A phenylalanine on a loop of the target, an aspartyl protease from Bacillota, stood out in this site, along with a nearby strand tyrosine and several acidic side chains. The binder was an 87-residue minibinder.

Target sequence: MKLELVNRLLEVEMTISYKGKTKIIDKLVIDTGAAHTLISSDIVEEIGIYFENGDPLVSAYGIGGEEYSFRKPVDFIKLGTHEIPEMKLDFGNLDDWGINGLIGLDILMNGKFIIDLEKLELVQNH

Starting binder: VSYELRPIDPDADDAERRAYVERARHADPSARALRSRGIREVLKSVQEDGSVLLVAITEDDDGRRLASVYDEDADESVTVPVEVVEV

Co-folded model of the target and the binder:
Amino acid sequence: MKLELVNRLLEVEMTISYKGKTKIIDKLVIDTGAAHTLISSDIVEEIGIYFENGDPLVSAYGIGGEEYSFRKPVDFIKLGTHEIPEMKLDFGNLDDWGINGLIGLDILMNGKFIIDLEKLELVQNH
Amino acid sequence: VSYELRPIDPDADDAERRAYVERARHADPSARALRSRGIREVLKSVQEDGSVLLVAITEDDDGRRLASVYDEDADESVTVPVEVVEV
């Protein structure tokens, strides 16, 4: 699949399905430095993804201090032709970043993706 | 300002759930907000070993405050009605 180079960031789209509702999320940045995929909580409320009692709260240390997210399994994600059922994603605030999320190693390694910086492509290794 | 979380509806048969809330009995406001429909506030409780326990304060349909605590080691979540008291 093609990668879009926007403001020196590699962006893709990904489909998320939650309780039978589907949304295509754009402006997702490929981040090999992220262990877990993080999605903006604001943009997924329309498909019913919000904090519910029972959801884990997780924290991470960033440059600006502690950042919090909630972790929730979704029905599946689809990145290109790669689908991961029952995927656990983190949802949190991405204010002032101009992006909708970070695709981390959890998805990239599961799909055995190769980042081709010459062709600007995300390719699966079969 | 510190907070104390006091279970409102103690059920003798649910002592395990109350024990999880007791671990977070003394909690402080978080320096970071998490925006999501369903969360009123996130508190943190620093444990004796230096670890941090996060508590989501939510409301039920009747407007009562609930404390939702996730125990990562047990992979379990506990939600208990509470009174949130400044101390």
């Amino acid at each position: 699949m093609k990668l879009e180079l926007v403001n020196r960031l590699l962006e893709v789209e990904m489909t998320i399905s939650y309780k039978g509702k589907t949304k295509i999320i754009d402006k997702l940045v490929i981040d090999t430095g992220a262990a877990h995929t993080l999605i903006s909580s604001d943009i997924v409320e329309e498909i019913g993804i919000y904090f519910e009692n029972g959801d884990p709260l997780v924290s991470a240390y960033g440059i600006g201090g502690e950042e919090y997210s909630f972790r929730k399994p979704v029905d599946f994600i689809k990145l290109g032709t790669h689908e991961i059922p029952e995927m656990k994603l983190d949802f949190g605030n991405l204010d002032d970043w101009g992006i909708n999320g970070l695709i981390g190693l959890d998805i990239l390694m599961n799909g055995k993706f190769i980042i081709d910086l010459e062709k600007l492509e995300l390719v699966q290794n079969h | 300002v510190s907070y104390e979380l006091r279970p409102i509806d103690p059920d003798a048969d649910d002592a395990e759930r109350r024990a999880y809330v007791e671990r977070a009995r003394h909690a402080d406001p978080s320096a970071r907000a998490l925006r999501s429909r369903g969360i009123r506030e996130v508190l943190k409780s620093v444990q004796e070993d230096g670890s941090v326990l996060l508590v989501a304060i939510t409301e039920d349909d009747d407007g009562r405050r609930l404390a939702s605590v996730y125990d990562e080691d047990a992979d379990e979540s506990v939600t208990v009605p509470v009174e949130v008291v400044e101390v």

That residue, target Phe51, lay against binder Ile39, Ala56 and Thr58, while the binder loop from Ser30 to Arg37 reached target Tyr68, Asp42 and Asp95. Every structure and binding effect here is a computed estimate, presumably reasonable but never measured. Each mutant was made from the baseline, the best design so far, and only improvements were carried forward.

## Mutant 1: R35N

The R35N mutant was predicted to bind neither more strongly nor more weakly than the baseline. Binder Arg35 had formed salt bridges with target Asp42 and Asp95. The mutant could not be placed reliably, so the tie went unexplained, and arginine stayed.

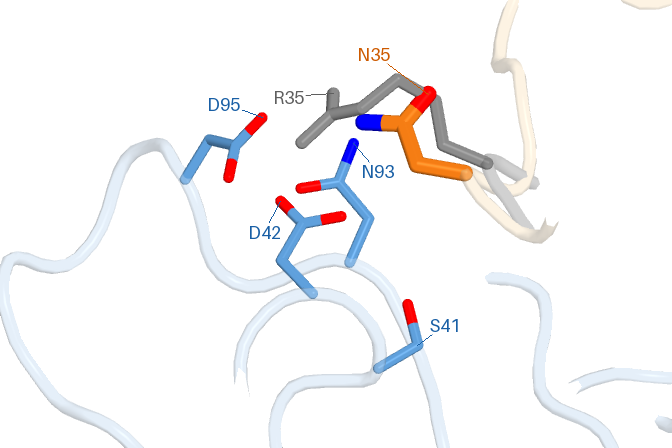
R35N near target Ser41, Asp42, Asn93 and Asp95, with the old side chain gray, the new one orange and target residues blue. Only one of the repeated predictions is pictured each time, with dashes for its possible hydrogen bonds; some don't hold up in repeat predictions, and the text doesn't count them.

## Mutant 2: R32V, R35E, S68P

For R32V, R35E and S68P together, predicted binding decreased. Binder Arg32 had rested on target Glu66 and Tyr68, and Arg35 had paired with the aspartates. Charge repulsion or proline in a strand could have hurt, but the pose was uncertain and no single mutation could be blamed.

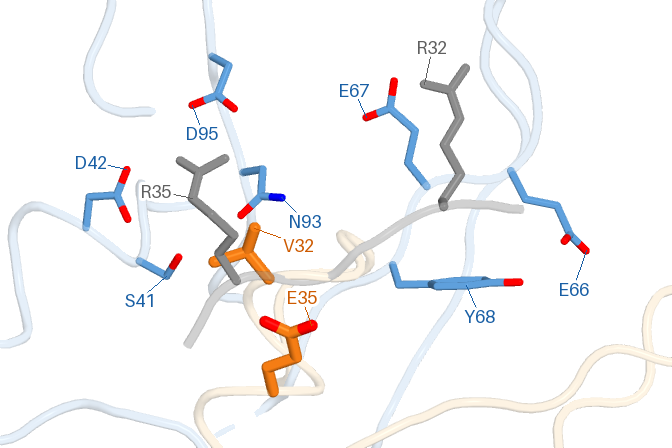
R35E and R32V laid onto the earlier pose, near target Asp42, Glu66, Tyr68 and Asp95.

## Mutant 3: S68N

With S68N included, the binder was expected to outbind the baseline. Binder Ser68 had only grazed the target. Asparagine reached target Phe51 and hydrogen-bonded to Asn53 and the Gly54 backbone, although binder Thr58 lost its packing against Asn53. The longer amide apparently bridged a gap, and it was kept.

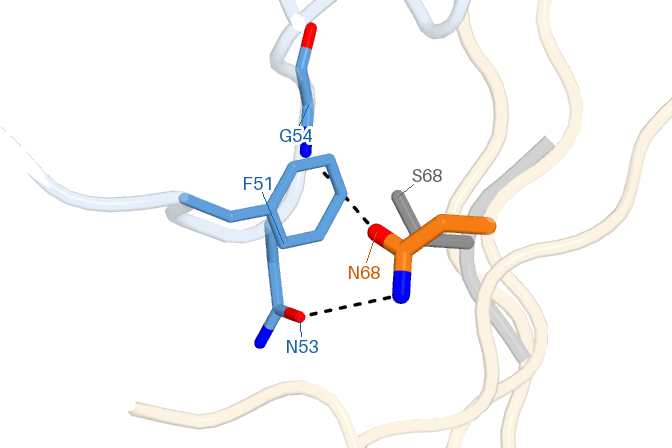
S68N beside target Phe51, Asn53 and Gly54.

## Mutant 4: L54A

The binder bearing L54A was predicted to stick better and became the baseline. Alanine kept leucine's contacts with target Leu57 and Tyr68 but gave up Val58, while binder Arg32 gained contact with target Gly64 and Glu67. Less bulk on this strand may have let the surfaces settle together.

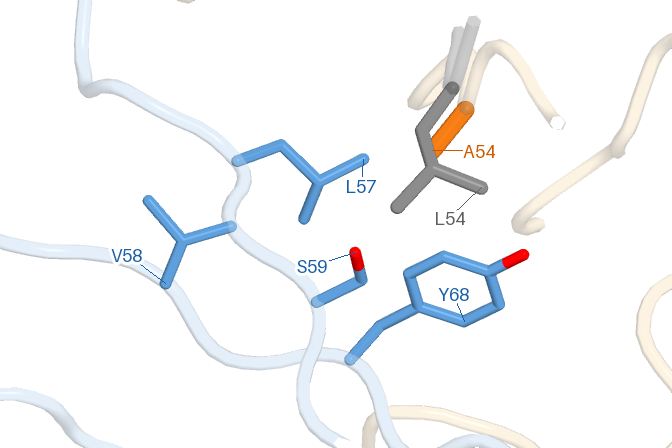
L54A beside target Leu57, Val58, Ser59 and Tyr68.

## Mutant 5: R35F

The R35F mutant was modelled as the weaker binder. The ring lay against target Leu57, Tyr68, Ser69 and Phe70, but the salt bridges vanished and binder Arg32 lost its hold on target Gly64. The added packing seemingly did not pay for the rearranged loop contacts.

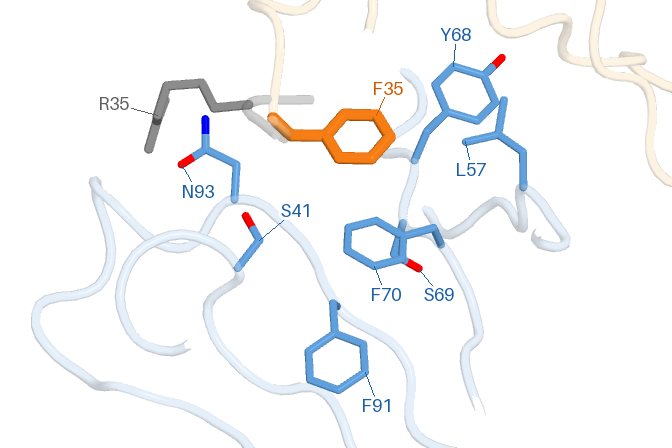
R35F among target Ser41, Leu57, Tyr68, Phe70 and Asn93.

## Mutant 6: S36N, A54L, N68S

For S36N, A54L and N68S together, computed binding fell sharply. Binder Asn36 kept serine's hydrogen bond to the target Phe51 backbone and added contact with Tyr50 and Phe70, while binder position 68 lost its hydrogen bonds. Undoing both earlier gains probably mattered, leaving the effect of S36N itself unknown.

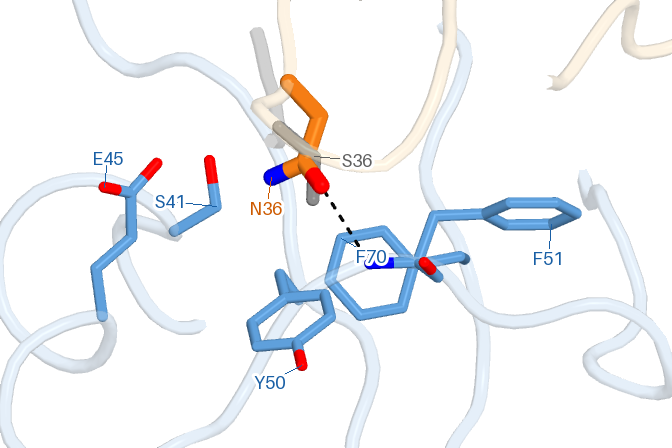
S36N near target Glu45, Tyr50, Phe51 and Phe70.

## Mutant 7: R32I

As long as it carried R32I, the binder was expected to underperform the baseline. By now binder Arg32 formed salt bridges with target Glu67 and Asp95 and hydrogen-bonded to the Gly64 backbone. Isoleucine merely brushed target Glu66 and Tyr68, presumably lacking the reach and charge for this acidic patch.

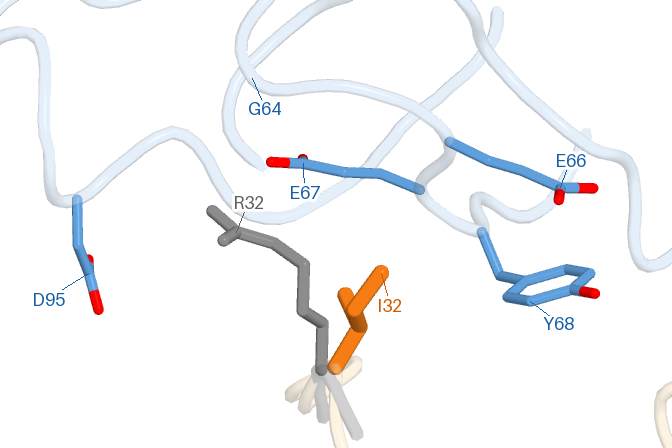
R32I near target Gly64, Glu66, Glu67, Tyr68 and Asp95.

## Mutant 8: A56Q

The binder bearing A56Q was predicted to stick far worse. Binder Ala56 had sat directly against target Phe51, where glutamine may not have fitted. No dependable pose emerged to confirm that.

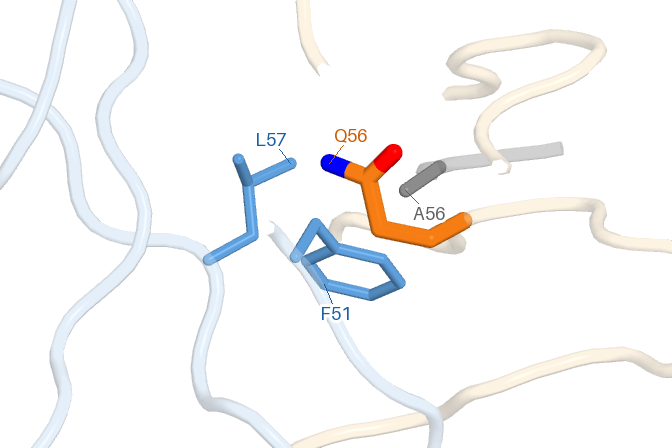
A56Q beside target Phe51 and Leu57.

## Mutant 9: A54S

The A54S mutant came out as the weaker binder in the prediction. Serine touched target Leu57 and Tyr68 just as alanine had, so contacts alone did not explain it. Burying a hydroxyl can be costly, and since leucine also trailed alanine, this position seemed to prefer something both small and nonpolar.

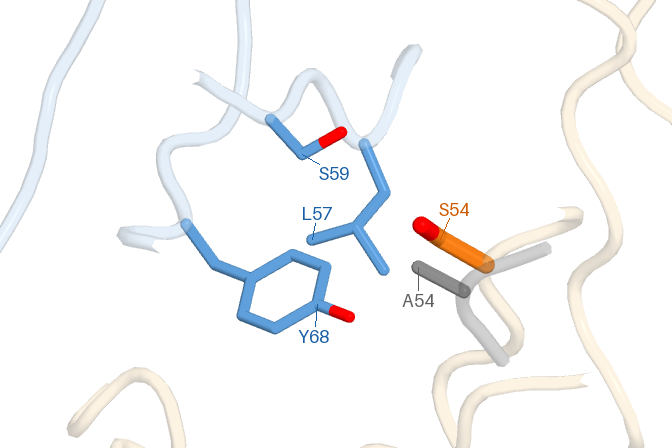
A54S beside target Leu57, Ser59 and Tyr68.

## Mutant 10: T58Q

For T58Q, the predicted change in binding was a large decrease. Binder Thr58 had touched target Phe51 while hydrogen-bonding to Asn53, a double job suited to a compact residue with a methyl and a hydroxyl. Glutamine was perhaps too long, though its pose was unresolved.

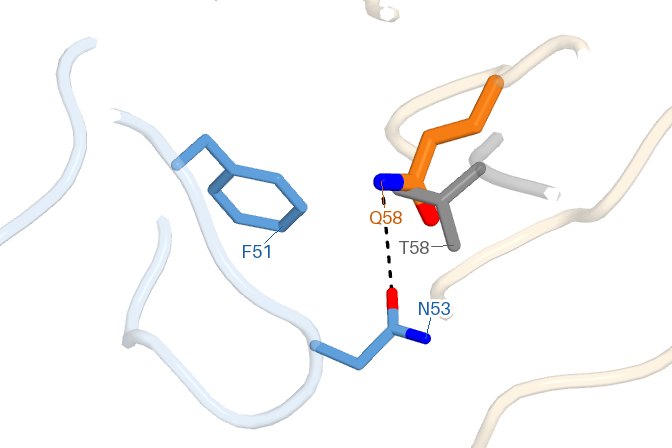
T58Q beside target Phe51 and Asn53.

## Mutant 11: R35E

With R35E alone, the binder was expected to fall behind the baseline. The backbone hydrogen bond to target Ser41 survived, but a negative charge now sat near Asp42 and Asp95. Since neutral asparagine had tied with arginine, repulsion was a likelier explanation than the lost salt bridges alone.

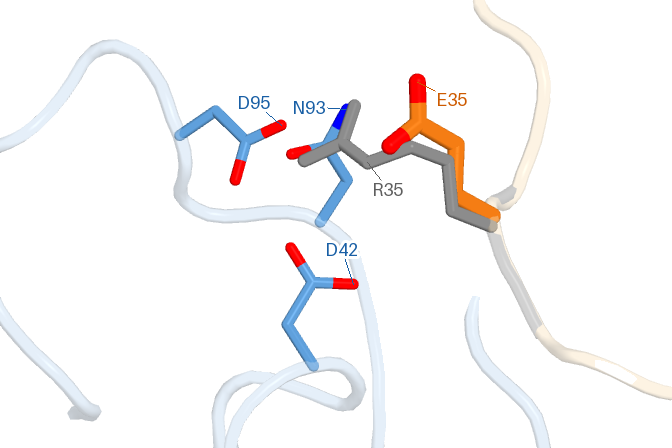
R35E near target Asp42, Asn93 and Asp95.

## Mutant 12: S77L

The binder bearing S77L was modelled as sticking far worse. Binder Ser77 had hydrogen-bonded to the target Gly54 backbone, whereas leucine only leaned on that residue. Covering a polar backbone group with hydrocarbon probably cost more than a new hydrogen bond from binder Glu72 to target Ser59 returned.

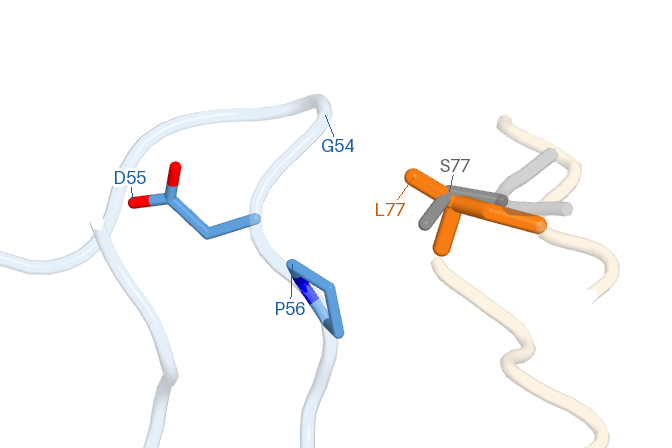
S77L beside target Gly54, Asp55 and Pro56.

## Mutant 13: L34F

The L34F mutant was predicted to be the stronger binder and was kept. Phenylalanine retained leucine's contacts with target Ser69, Phe70 and Gly92, reached Phe51 and Leu57, and gained a backbone-to-backbone hydrogen bond with Tyr68. The ring likely filled this hydrophobic patch better, outweighing losses such as the contacts of binder Ser30 and Val42 with target Tyr68.

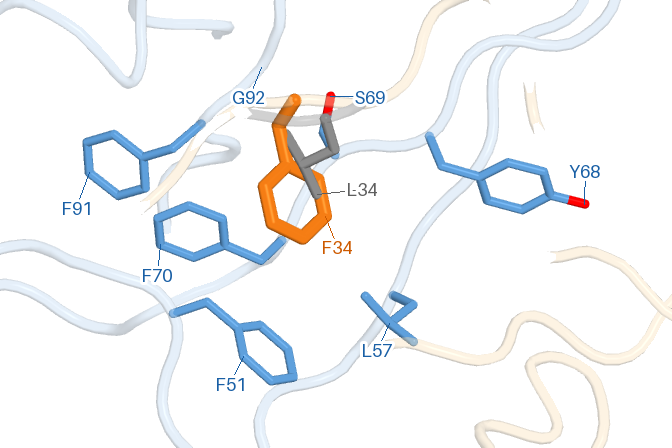
L34F among target Phe51, Leu57, Tyr68, Phe70 and Gly92.

## Mutant 14: D13L, A31P, L66W

For D13L, A31P and L66W together, computed binding increased, and all were carried forward. Binder positions 13 and 31 made no lasting target contact, and Trp66, like leucine, only skimmed target Asn53. Elsewhere, hydrogen bonds appeared from the binder Arg32 backbone to target Asn93 and from binder Glu72 to the target Ser59 backbone. Proline might have stiffened the binding loop, but no mutation could be credited individually.

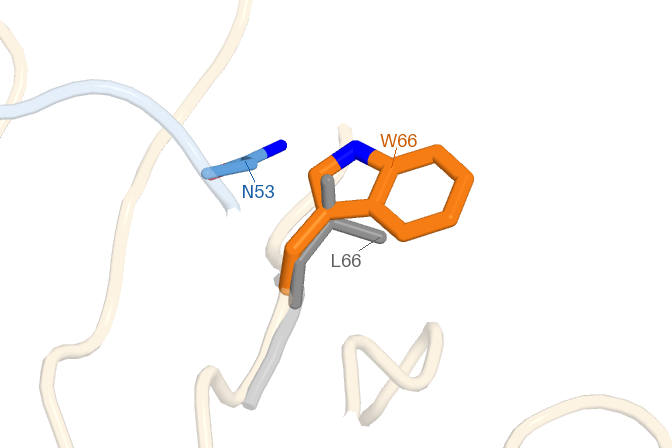
L66W beside target Asn53.

## Mutant 15: I39V

With I39V included, the binder was expected to outbind the baseline, which it replaced. Both isoleucine and valine rested on target Phe51 from this loop position, so the contacts did not reveal why trimming a carbon helped.

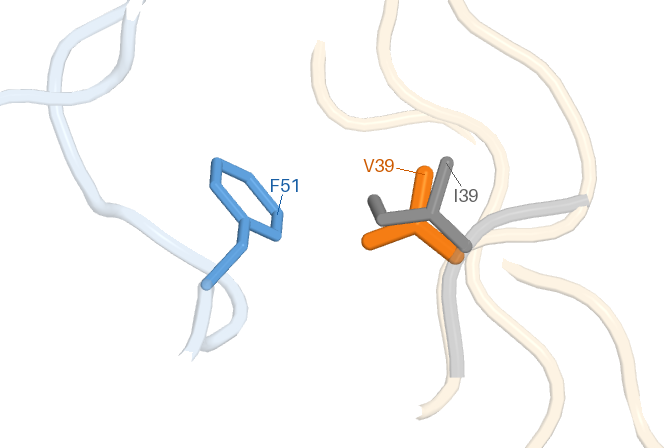
I39V beside target Phe51.

## Mutant 16: V52G

The binder bearing V52G was predicted to stick about as well as the baseline, so valine stayed. Binder Val52 had scarcely reached target Glu66 and Tyr68, and glycine only grazed the latter. Binder Val42 and Lys44 gained contact with that tyrosine without evident benefit.

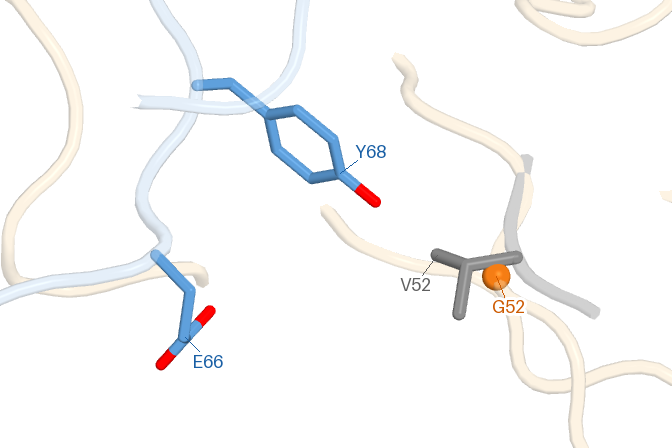
V52G near target Glu66 and Tyr68.

## Mutant 17: F34L

The F34L mutant was modelled as a far weaker binder. Leucine still touched target Phe51 and Leu57, but lost Phe70, Gly92 and the backbone hydrogen bond to Tyr68. Binder Ala33 took over that bond and lost its own to target Asn93, suggesting that the ring had helped position the loop.

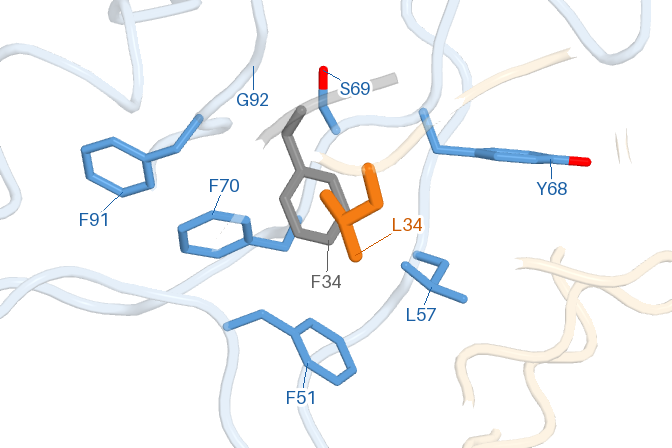
F34L among target Phe51, Leu57, Tyr68, Phe70 and Gly92.

## What the predictions favored

The best design was mutant 15, carrying D13L, A31P, L34F, I39V, L54A, L66W and S68N. It was predicted to bind far better than the start, with a confidently modelled interface.

Final binder: VSYELRPIDPDALDAERRAYVERARHADPSPRAFRSRGVREVLKSVQEDGSVLAVAITEDDDGRRWANVYDEDADESVTVPVEVVEV

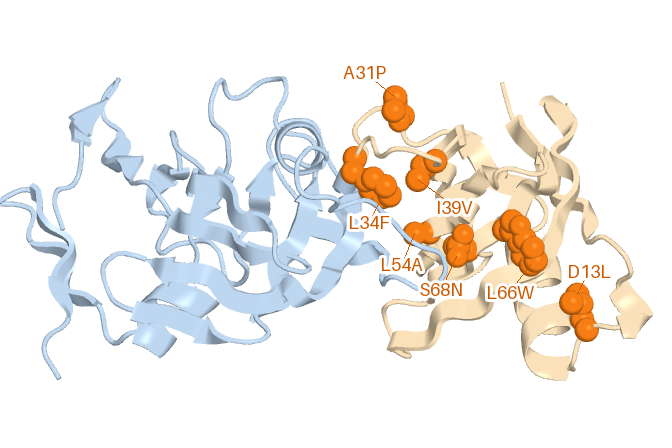
The final complex, with the target pale blue, the binder pale orange and side chains that differ from the start as orange spheres.

The predictions favored an aromatic ring at binder position 34, set among target Phe51, Leu57 and Phe70, with compact nonpolar residues nearby at binder Val39, Ala54 and Ala56. Along target Asn53 and Gly54, they preferred short polar side chains able to hydrogen-bond, namely binder Thr58, Asn68 and Ser77. Facing the target's acidic residues, they favored arginine at binder position 32. Arginine also suited position 35, although asparagine tied with it in an uncertain pose.

The binder changes to avoid, by these predictions, were glutamate or phenylalanine at 35, isoleucine at 32, a return to leucine at 34, extra bulk or polarity at 54 and 56, a longer side chain at 58, and a bulky hydrophobic one at 77.